Changing an antibody Fv against a plasmid stabilization protein

Target, a plasmid stabilization protein from the Microgenomates group: MTYQIFYVESVLEDIQRLDNVTKKRLKKKIEIYIKNPLRYASKLISPSLGTYRWRIGNYRVVFDLKDKQVIILKIKHRREIYR

Starting Fv, heavy-chain and light-chain variable domains: VH: QVQLVQSGAEVKKPGSSVKVSCKASGGTLRNYIVGWVRQAPGQGLEWVGSVLVVLDSTNYARKFQGRVTITADKSSNIAYMELTSLRFEDTAVYYCARSHKYSYGGYSIVSRHAFGVWGQGTTVTVSS VL: QSALTQPPSASGSPGQSVTISCTGTYNDIGRYNFVSWYQQHAGKVPKLMIFEVSRRPSGVPDRFSGSKSGNTASLTVSGLQAEDEADYYCSSFDSSRNELVFGGGTKLTVL

Here is the predicted structure of the unmutated complex.
């Protein structure tokens, strides 16, 4: 089953600042994970940022899951302070 | 307001190729999906393909797979559609379009499947 | 058969309501909420009127509304005005083919 993916605009802005190797890894992993989002996800204990998280290398992708839709809310380096 | 301005009309012979450009002003393409939709004379709208620009993630209608390439140059804010091995039935107006942005729960969302800004169209005529 | 089916024409008098249907399958209309409606005046470019079944972009009058039931989406134009005369296209994402698809279009005439 394939979920449909949506991006918050600020996430797309953050992606453009990543180096090309990281963008390529993100593309490949997102294409895999969207086929079964919960299989690869951790549920966040304190969901102020979102409900679920994927790990992609040193990056964390935070998303909500709603009606067969994956809404990407944040993509941040594991050590990065939010801007 | 964002505007999309496309390259001019083209007259082509069967078997040749065409590359249509789509330049954004007053806004950007890099954080959006750019789609290409065509309309043959007297006919309806037909999706050709799209690109999520920031990830260079393309999706093409199977009808055009192998003949179409959709690209974007983020630095110049221009998207392109190239269609090869042209046939008489490829005669159409080709539109570029940028995905619609809307509010959801305090966030700004870029739609994957709805196009809110359209270029003026580029007429491509394939004739001998 | 991925094409969405619309009536080729519809008509109404000023002030009336007209509903245009868009029928597909579970995989393009029923399963997800990706239906959009576009208005195209003769010789002009398409304009997004409705997206995600029932959402209206800023600047589109509230007399344009969208809905769906099962595998059929509907665009309703209430308080019909002369400028509503145009071609109307539905679109949706066909999840089985991973393609965006359009209906054949409906020519709306204002009598």
């Amino acid at each position: 089953m394939t979920y449909q993916i949506f991006y918050v605009e600020s996430v797309l802005e953050d992606i453009q600042r990543l180096d090309n190797v990281t963008k390529k890894r993100l593309k490949k992993k997102i294409e895999i994970y969207i086929k079964n989002p919960l299989r690869y996800a951790s549920k966040l204990i304190s969901p102020s940022l979102g409900t679920y998280r994927w790990r992609i290398g040193n990056y964390r992708v935070v998303f909500d899951l709603k009606d067969k839709q994956v809404i990407i809310l944040k993509i941040k380096h594991r050590r990065e302070i939010y801007r | 307001q964002v505007q999309l301005v496309q390259s001019g009309a083209e007259v082509k012979k069967p078997g040749s190729s065409v590359k249509v450009s789509c330049k954004a002003s007053g806004g950007t393409l890099r954080n959006y999906i750019v789609g290409w939709v065509r309309q043959a004379p007297g006919q309806g709208l037909e999706w050709v393909g799209s690109v999520l620009v920031v990830l260079d993630s393309t999706n093409y209608a199977r009808k055009f797979q192998g003949r179409v390439t959709i690209t974007a140059d983020k630095s110049s804010n221009i998207a392109y559609m190239e269609l090869t091995s042209l046939r008489f039935e490829d005669t159409a107006v080709y539109y570029c379009a940028r995905s619609h942005k809307y509010s959801y729960g305090g966030y700004s969302i870029v739609s994957r499947h709805a196009f809110g800004v359209w270029g003026q169209g580029t007429t491509v005529t394939v004739s001998s | 058969q991925s094409a969405l089916t619309q009536p080729p024409s519809a008509s109404g008098s000023p002030g009336q309501s007209v509903t245009i249907s868009c029928t597909g399958t579970y995989n393009d209309i029923g399963r997800y909420n990706f239906v959009s409606w576009y208005q195209q005046h003769a010789g002009k470019v398409p304009k997004l009127m409705i997206f995600e079944v029932s959402r209206r972009p800023s600047g589109v009058p509230d007399r344009f509304s969208g809905s769906k039931s099962g595998n059929t989406a509907s665009l309703t134009v209430s308080g019909l005005q002369a400028e509503d005369e145009a071609d109307y296209y539905c679109s949706s994402f066909d999840s089985s083919r991973n393609e965006l698809v359009f209906g054949g279009g409906t020519k709306l005439t204002v009598l």

The site combines target strands, including Gln4 to Tyr7 and Ile71, with a helical surface running from Glu9 to Glu31. Heavy-chain CDR-H3 lies along target residues 5 to 9, CDR-H1 and CDR-H2 meet the helices, and the light chain covers the area around target Thr2 and Gln4. Numbering is sequential along each chain rather than by an antibody scheme.

All structures and binding effects here, however plausible, are computed rather than measured. Each mutant is compared with the reference, the best design so far, which is initially the starting Fv.

With heavy-chain Lys101Arg + Tyr104Leu, the modelled complex seems more loosely bound. In the reference, Lys101 forms a salt bridge with target Glu9, while Tyr104 hydrogen-bonds to target Lys66 and rests on Ile71. The mutant cannot be placed reliably. Arginine keeps the charge, so leucine's lack of a polar tip is the likelier problem.

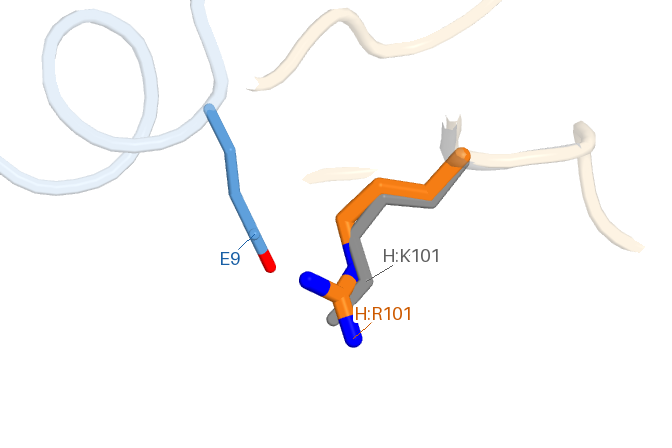
Heavy-chain Lys101Arg near target Glu9, overlaid on the reference pose, with the old side chain gray, the new one orange and target residues blue. The close-ups each come from a single predicted structure, whose polar contacts are dashed; the text follows the consensus of the predictions, so the two can differ.

Heavy-chain Arg30Ser + Tyr107Phe + Val110Leu weakens predicted binding. Arg30 hydrogen-bonds to target Gln16, and Tyr107 covers target Val8 and Leu73. Val110 pairs its backbone with target Tyr7 and touches Glu9 and Leu12, where a longer side chain might crowd. The new pose is uncertain, and no single change can be blamed.

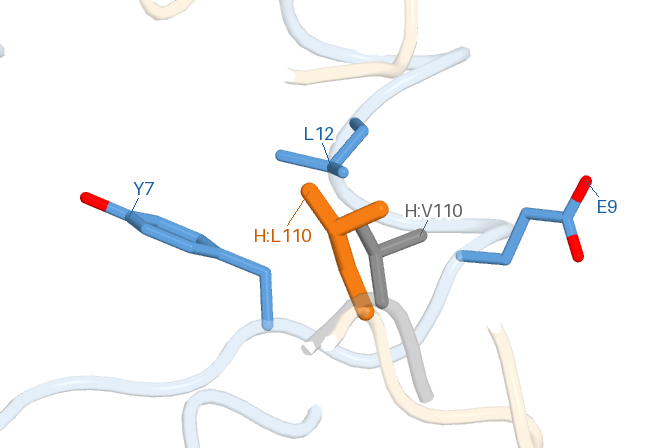
Heavy-chain Val110Leu with target Tyr7, Glu9 and Leu12.

The model says heavy-chain Leu52Ala + Val110Tyr greatly weakens the interface. Both original residues contact target Tyr7, one by its side chain and one by its backbone. No dependable pose emerges, but alanine may leave a gap while tyrosine overfills the space beside target Leu12.

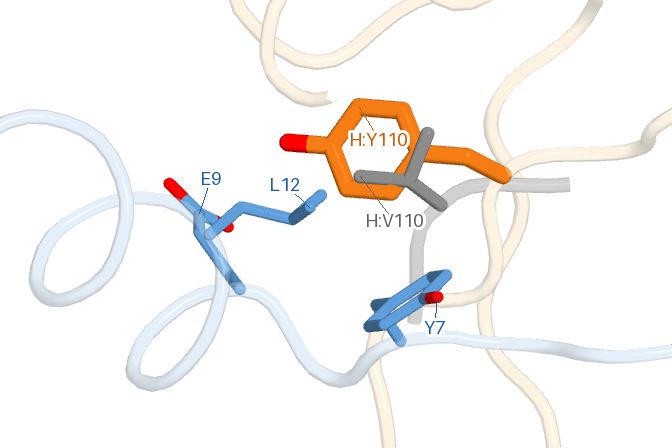
Heavy-chain Val110Tyr with target Tyr7, Glu9 and Leu12.

If heavy-chain Ser108Ala + Ile109Ser goes ahead, the reference is expected to remain by far the better binder. Ser108 hydrogen-bonds to target Glu9 through both backbone and side chain, and Ile109 sits against target Phe6 and Val8. The mutant's placement is unclear. It gives up a hydroxyl at 108 and puts one at 109, on a nonpolar patch that probably suits it poorly.

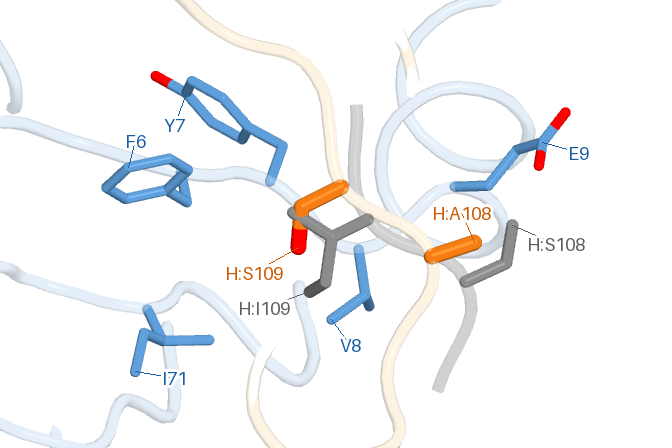
Heavy-chain Ser108Ala + Ile109Ser with target Phe6, Tyr7, Val8, Glu9 and Ile71.

Set against the reference, heavy-chain Leu52Val + Ile109Met + light-chain Tyr32Arg has inferior predicted binding. The changes shorten the side chain on target Tyr7, unbranch the one on Phe6 and Val8, and remove a ring that touches target Gln4 and Lys68 and hydrogen-bonds to the Thr2 backbone. Without a trustworthy pose, their effects cannot be separated.

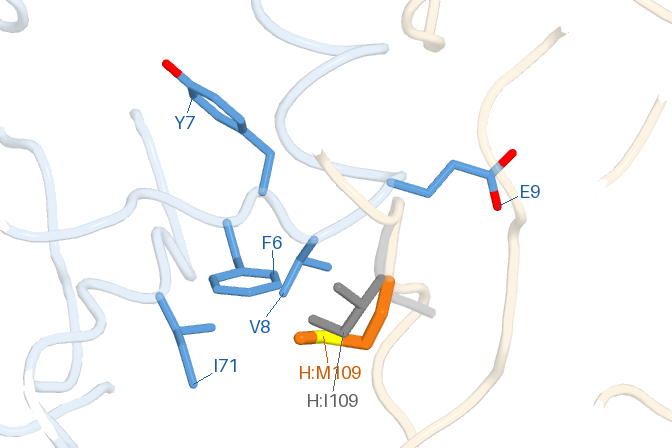
Heavy-chain Ile109Met overlaid on the reference pose, with target Phe6, Tyr7, Val8, Glu9 and Ile71.

With heavy-chain Tyr104Phe + light-chain Glu52Asp, the computed complex seems less tightly bound, and its geometry is unsettled. Phenylalanine keeps the ring that meets target Ile71 but lacks the hydroxyl that bonds to Lys66. Since light-chain Glu52 only grazes target Phe6, suspicion again falls on the missing polar group at 104.

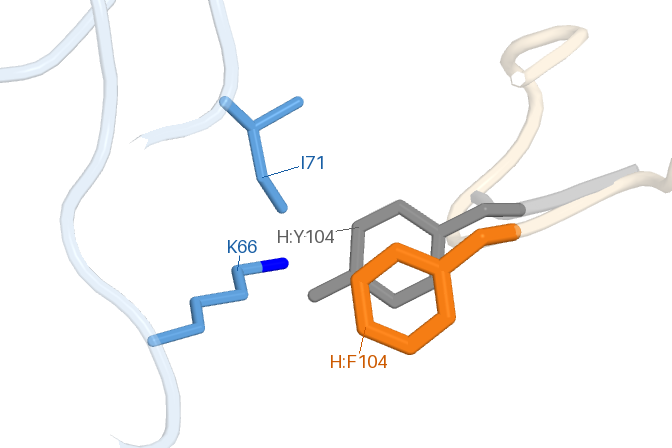
Heavy-chain Tyr104Phe with target Lys66 and Ile71.

Heavy-chain Asp56Tyr + light-chain Tyr32Ile lowers predicted binding. Asp56 bonds to target Lys27 through its backbone, which tyrosine could in principle also do. Isoleucine, however, cannot reproduce the Tyr32 side-chain bond to the target Thr2 backbone. That explanation is tentative, as the mutant finds no convincing position.

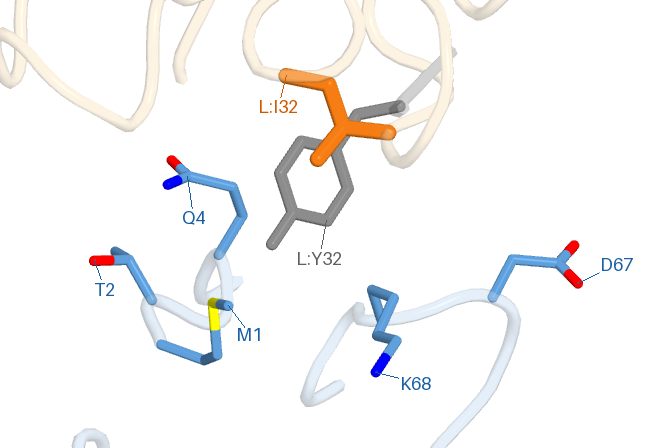
Light-chain Tyr32Ile with target Met1, Thr2, Gln4, Asp67 and Lys68.

The model says heavy-chain Tyr104Arg + light-chain Arg31Ala strengthens the interface. Arg104 trades the contacts with target Lys66 and Ile71 for a hydrogen bond to Gln69. Light-chain Arg31 only brushes target Met1, and alanine makes no steady contact. A long side chain with a polar end seems to suit 104, although either change could supply the gain. This mutant becomes the reference.

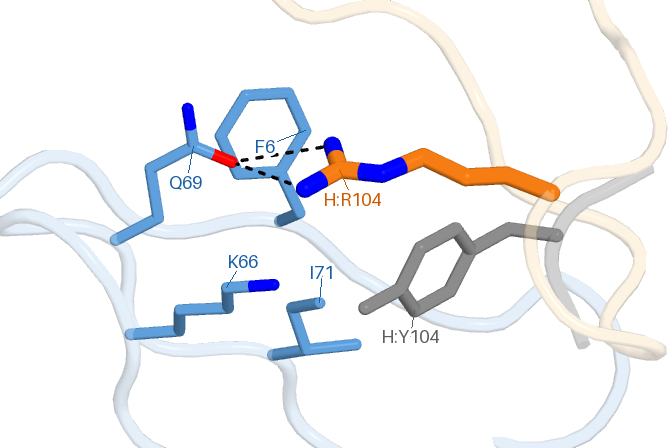
Heavy-chain Tyr104Arg with target Phe6, Lys66, Gln69 and Ile71.

If heavy-chain Ile109Thr + light-chain Ser95Val is adopted, predicted binding falls far below the reference. Ile109 here leans on target Phe6, while Ser95 scarcely reaches target Thr2. The new contacts are unresolved, but threonine, like serine before it, brings a hydroxyl to a hydrophobic spot.

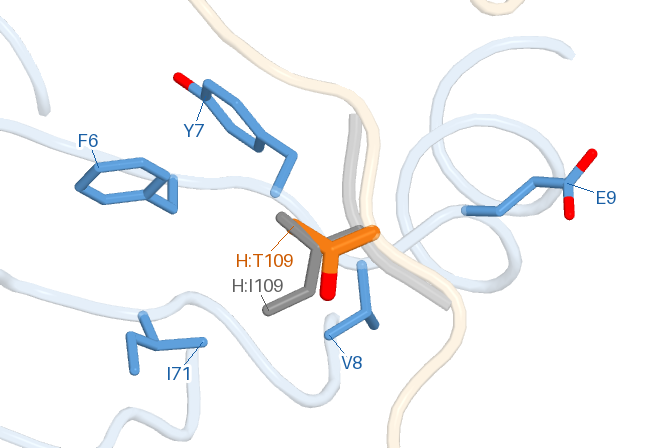
Heavy-chain Ile109Thr with target Phe6, Tyr7, Val8, Glu9 and Ile71.

Compared with the reference, heavy-chain Lys101Tyr + Tyr107Ile is predicted to be far inferior. Tyrosine at 101 cannot form the salt bridge to target Glu9, and isoleucine at 107 has less reach toward target Val8 and Leu73. Either could matter, and the pose is too doubtful to decide.

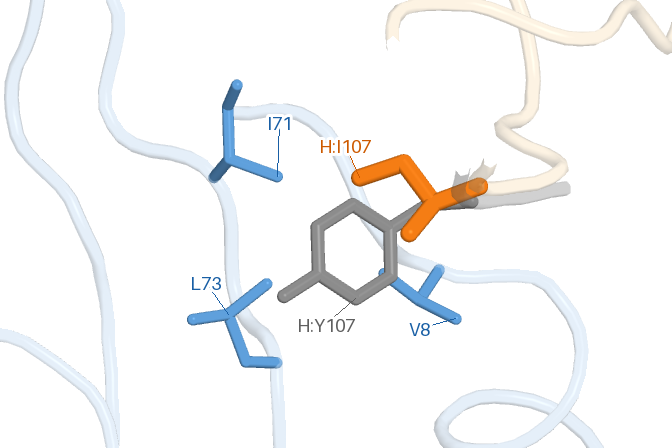
Heavy-chain Tyr107Ile with target Val8, Ile71 and Leu73.

With heavy-chain Arg30Ser + Ile109Val, the modelled complex seems much more tightly bound. Arg30 only rests against target Gln16 in the reference, whereas Ser30 hydrogen-bonds to it. Val109 stays nonpolar and branched but contacts target Val8 instead of Phe6. The backbone bond between heavy-chain Val110 and target Tyr7 disappears, so the contacts do not fully explain so large a gain. Both changes enter the reference.

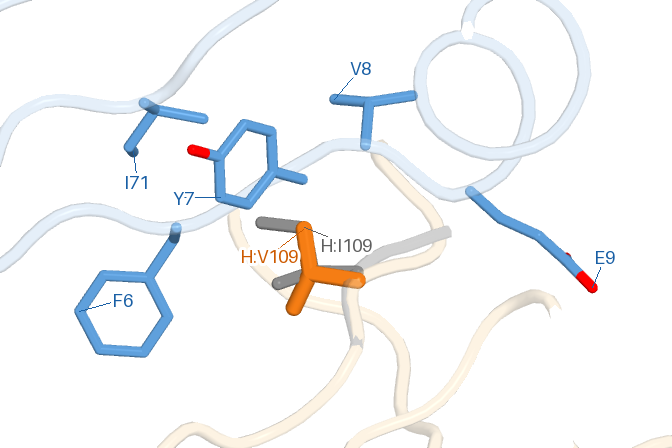
Heavy-chain Ile109Val with target Phe6, Tyr7, Val8, Glu9 and Ile71.

Heavy-chain Leu55Asp + light-chain Tyr32Trp sharply weakens predicted binding. Leu55 lies against target Ile15 and Lys23, and burying a carboxylate by Ile15 is probably costly. Tryptophan is bulkier than Tyr32 and lacks its hydroxyl for the target Thr2 backbone. No well-defined complex results.

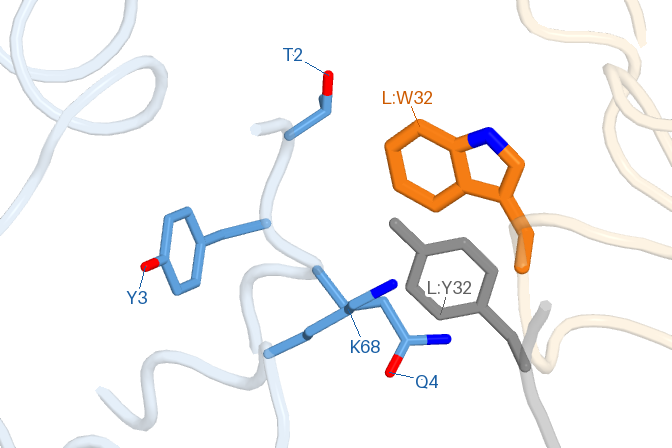
Light-chain Tyr32Trp with target Thr2, Tyr3, Gln4 and Lys68.

The model says heavy-chain His100Ile + Lys101Arg + Tyr107Arg strengthens the interface. Position 100 has no steady target contact before or after, and Arg101 preserves the salt bridge to target Glu9. Arg107 still covers target Val8 and Leu73 and adds a salt bridge to Asp64, a plausible but unisolated source of the gain. Heavy-chain Leu55 also picks up target Tyr7, while light-chain Tyr32 loses its packing against Thr2. All three changes carry forward.

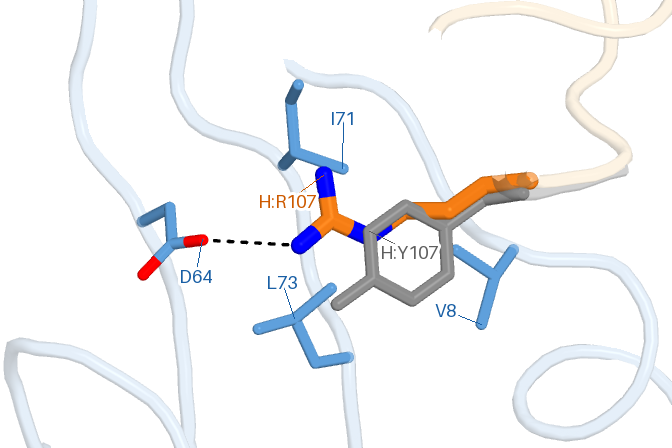
Heavy-chain Tyr107Arg with target Val8, Asp64, Ile71 and Leu73.

If heavy-chain Asp56Glu + Ser108Ile goes ahead, the reference is expected to be roughly matched. Both positions keep their backbone bonds, to target Lys27 and Glu9 respectively. Ile108 replaces the side-chain hydrogen bond to Glu9 with packing, and heavy-chain Val109 gains contact with target Phe6. The serine hydroxyl therefore looks replaceable, but the reference stays.

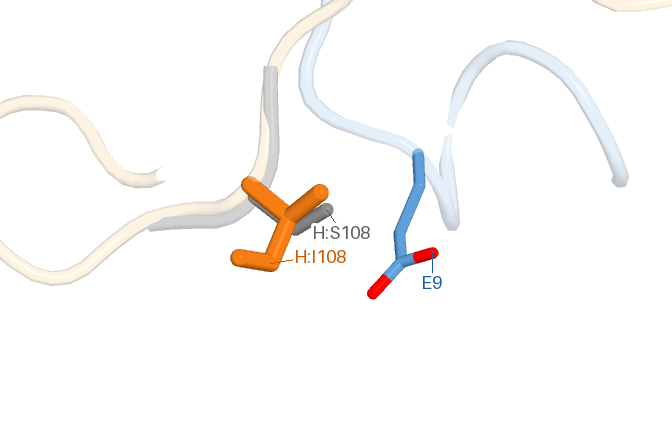
Heavy-chain Ser108Ile with target Glu9.

Set against the reference, heavy-chain Val54Phe + light-chain Tyr32Lys shows far inferior computed binding. Val54 fits against target Ile15 and Gln16, where a ring may be too large. Lysine removes the tyrosine that bonds to the target Thr2 backbone and puts a positive charge near Lys68. These remain guesses, since the mutant's orientation is unreliable.

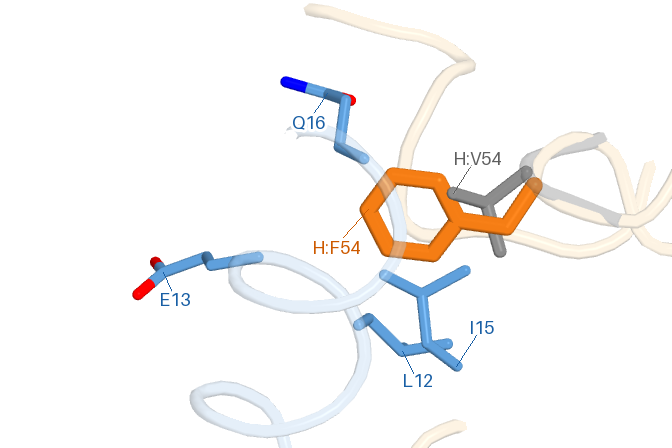
Heavy-chain Val54Phe overlaid on the reference pose, with target Leu12, Glu13, Ile15 and Gln16.

With heavy-chain Leu52Thr + light-chain Phe34Arg, the modelled complex seems much more loosely bound. Thr52 loses target Tyr7 and only skims Leu12. Arg34 keeps contact with target Gln4 and hydrogen-bonds to it, but lets go of Phe6. Heavy-chain Asn31, Val54 and Leu55 gain helix contacts, though Leu55 leaves target Lys23. Heavy-chain Arg112 and light-chain Tyr32 lose their bonds to the target backbone at Ile5 and Thr2. The additions apparently cannot repay these losses along the strand.

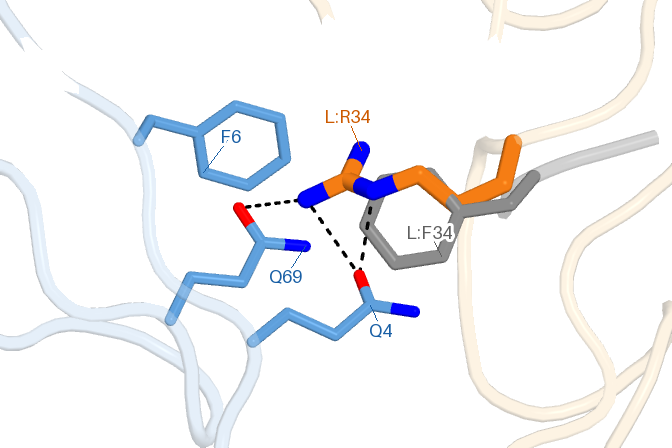
Light-chain Phe34Arg with target Gln4, Phe6 and Gln69.

The best design carries heavy-chain Arg30Ser + His100Ile + Lys101Arg + Tyr104Arg + Tyr107Arg + Ile109Val and light-chain Arg31Ala. It is predicted to bind far better than the start, with a confidently modelled interface.

Final sequence: VH: QVQLVQSGAEVKKPGSSVKVSCKASGGTLSNYIVGWVRQAPGQGLEWVGSVLVVLDSTNYARKFQGRVTITADKSSNIAYMELTSLRFEDTAVYYCARSIRYSRGGRSVVSRHAFGVWGQGTTVTVSS VL: QSALTQPPSASGSPGQSVTISCTGTYNDIGAYNFVSWYQQHAGKVPKLMIFEVSRRPSGVPDRFSGSKSGNTASLTVSGLQAEDEADYYCSSFDSSRNELVFGGGTKLTVL

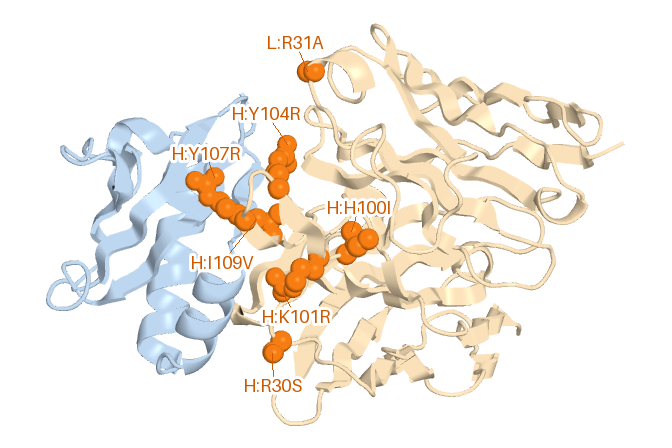
The whole final complex, with the target pale blue, the binder pale orange and side chains that differ from the start as orange spheres.

The predictions favor a CDR-H3 that mixes positive charge with compact nonpolar packing. Heavy-chain 101 suits a cation for target Glu9, 104 an arginine reaching Gln69, and 107 an arginine crossing Val8 and Leu73 to Asp64. Heavy-chain 109 suits valine against target Val8. Heavy-chain 56 and 108 hold target Lys27 and Glu9 by backbone bonds and tolerate some variation, while Ser30 bonds to Gln16.

They also favor keeping heavy-chain Leu52, Val54 and Leu55 over target Tyr7 and Ile15, heavy-chain Arg112 at the Ile5 backbone, and light-chain Tyr32 and Phe34 at target Thr2 and Phe6. On the heavy chain, they disfavor polar side chains at 55 or 109, purely nonpolar ones at 104, smaller ones at 52 and larger ones at 54 or 110. Every replacement tried for light-chain Tyr32 also comes with weaker predicted binding. Because changes always arrive in groups, each single-position preference is an inference.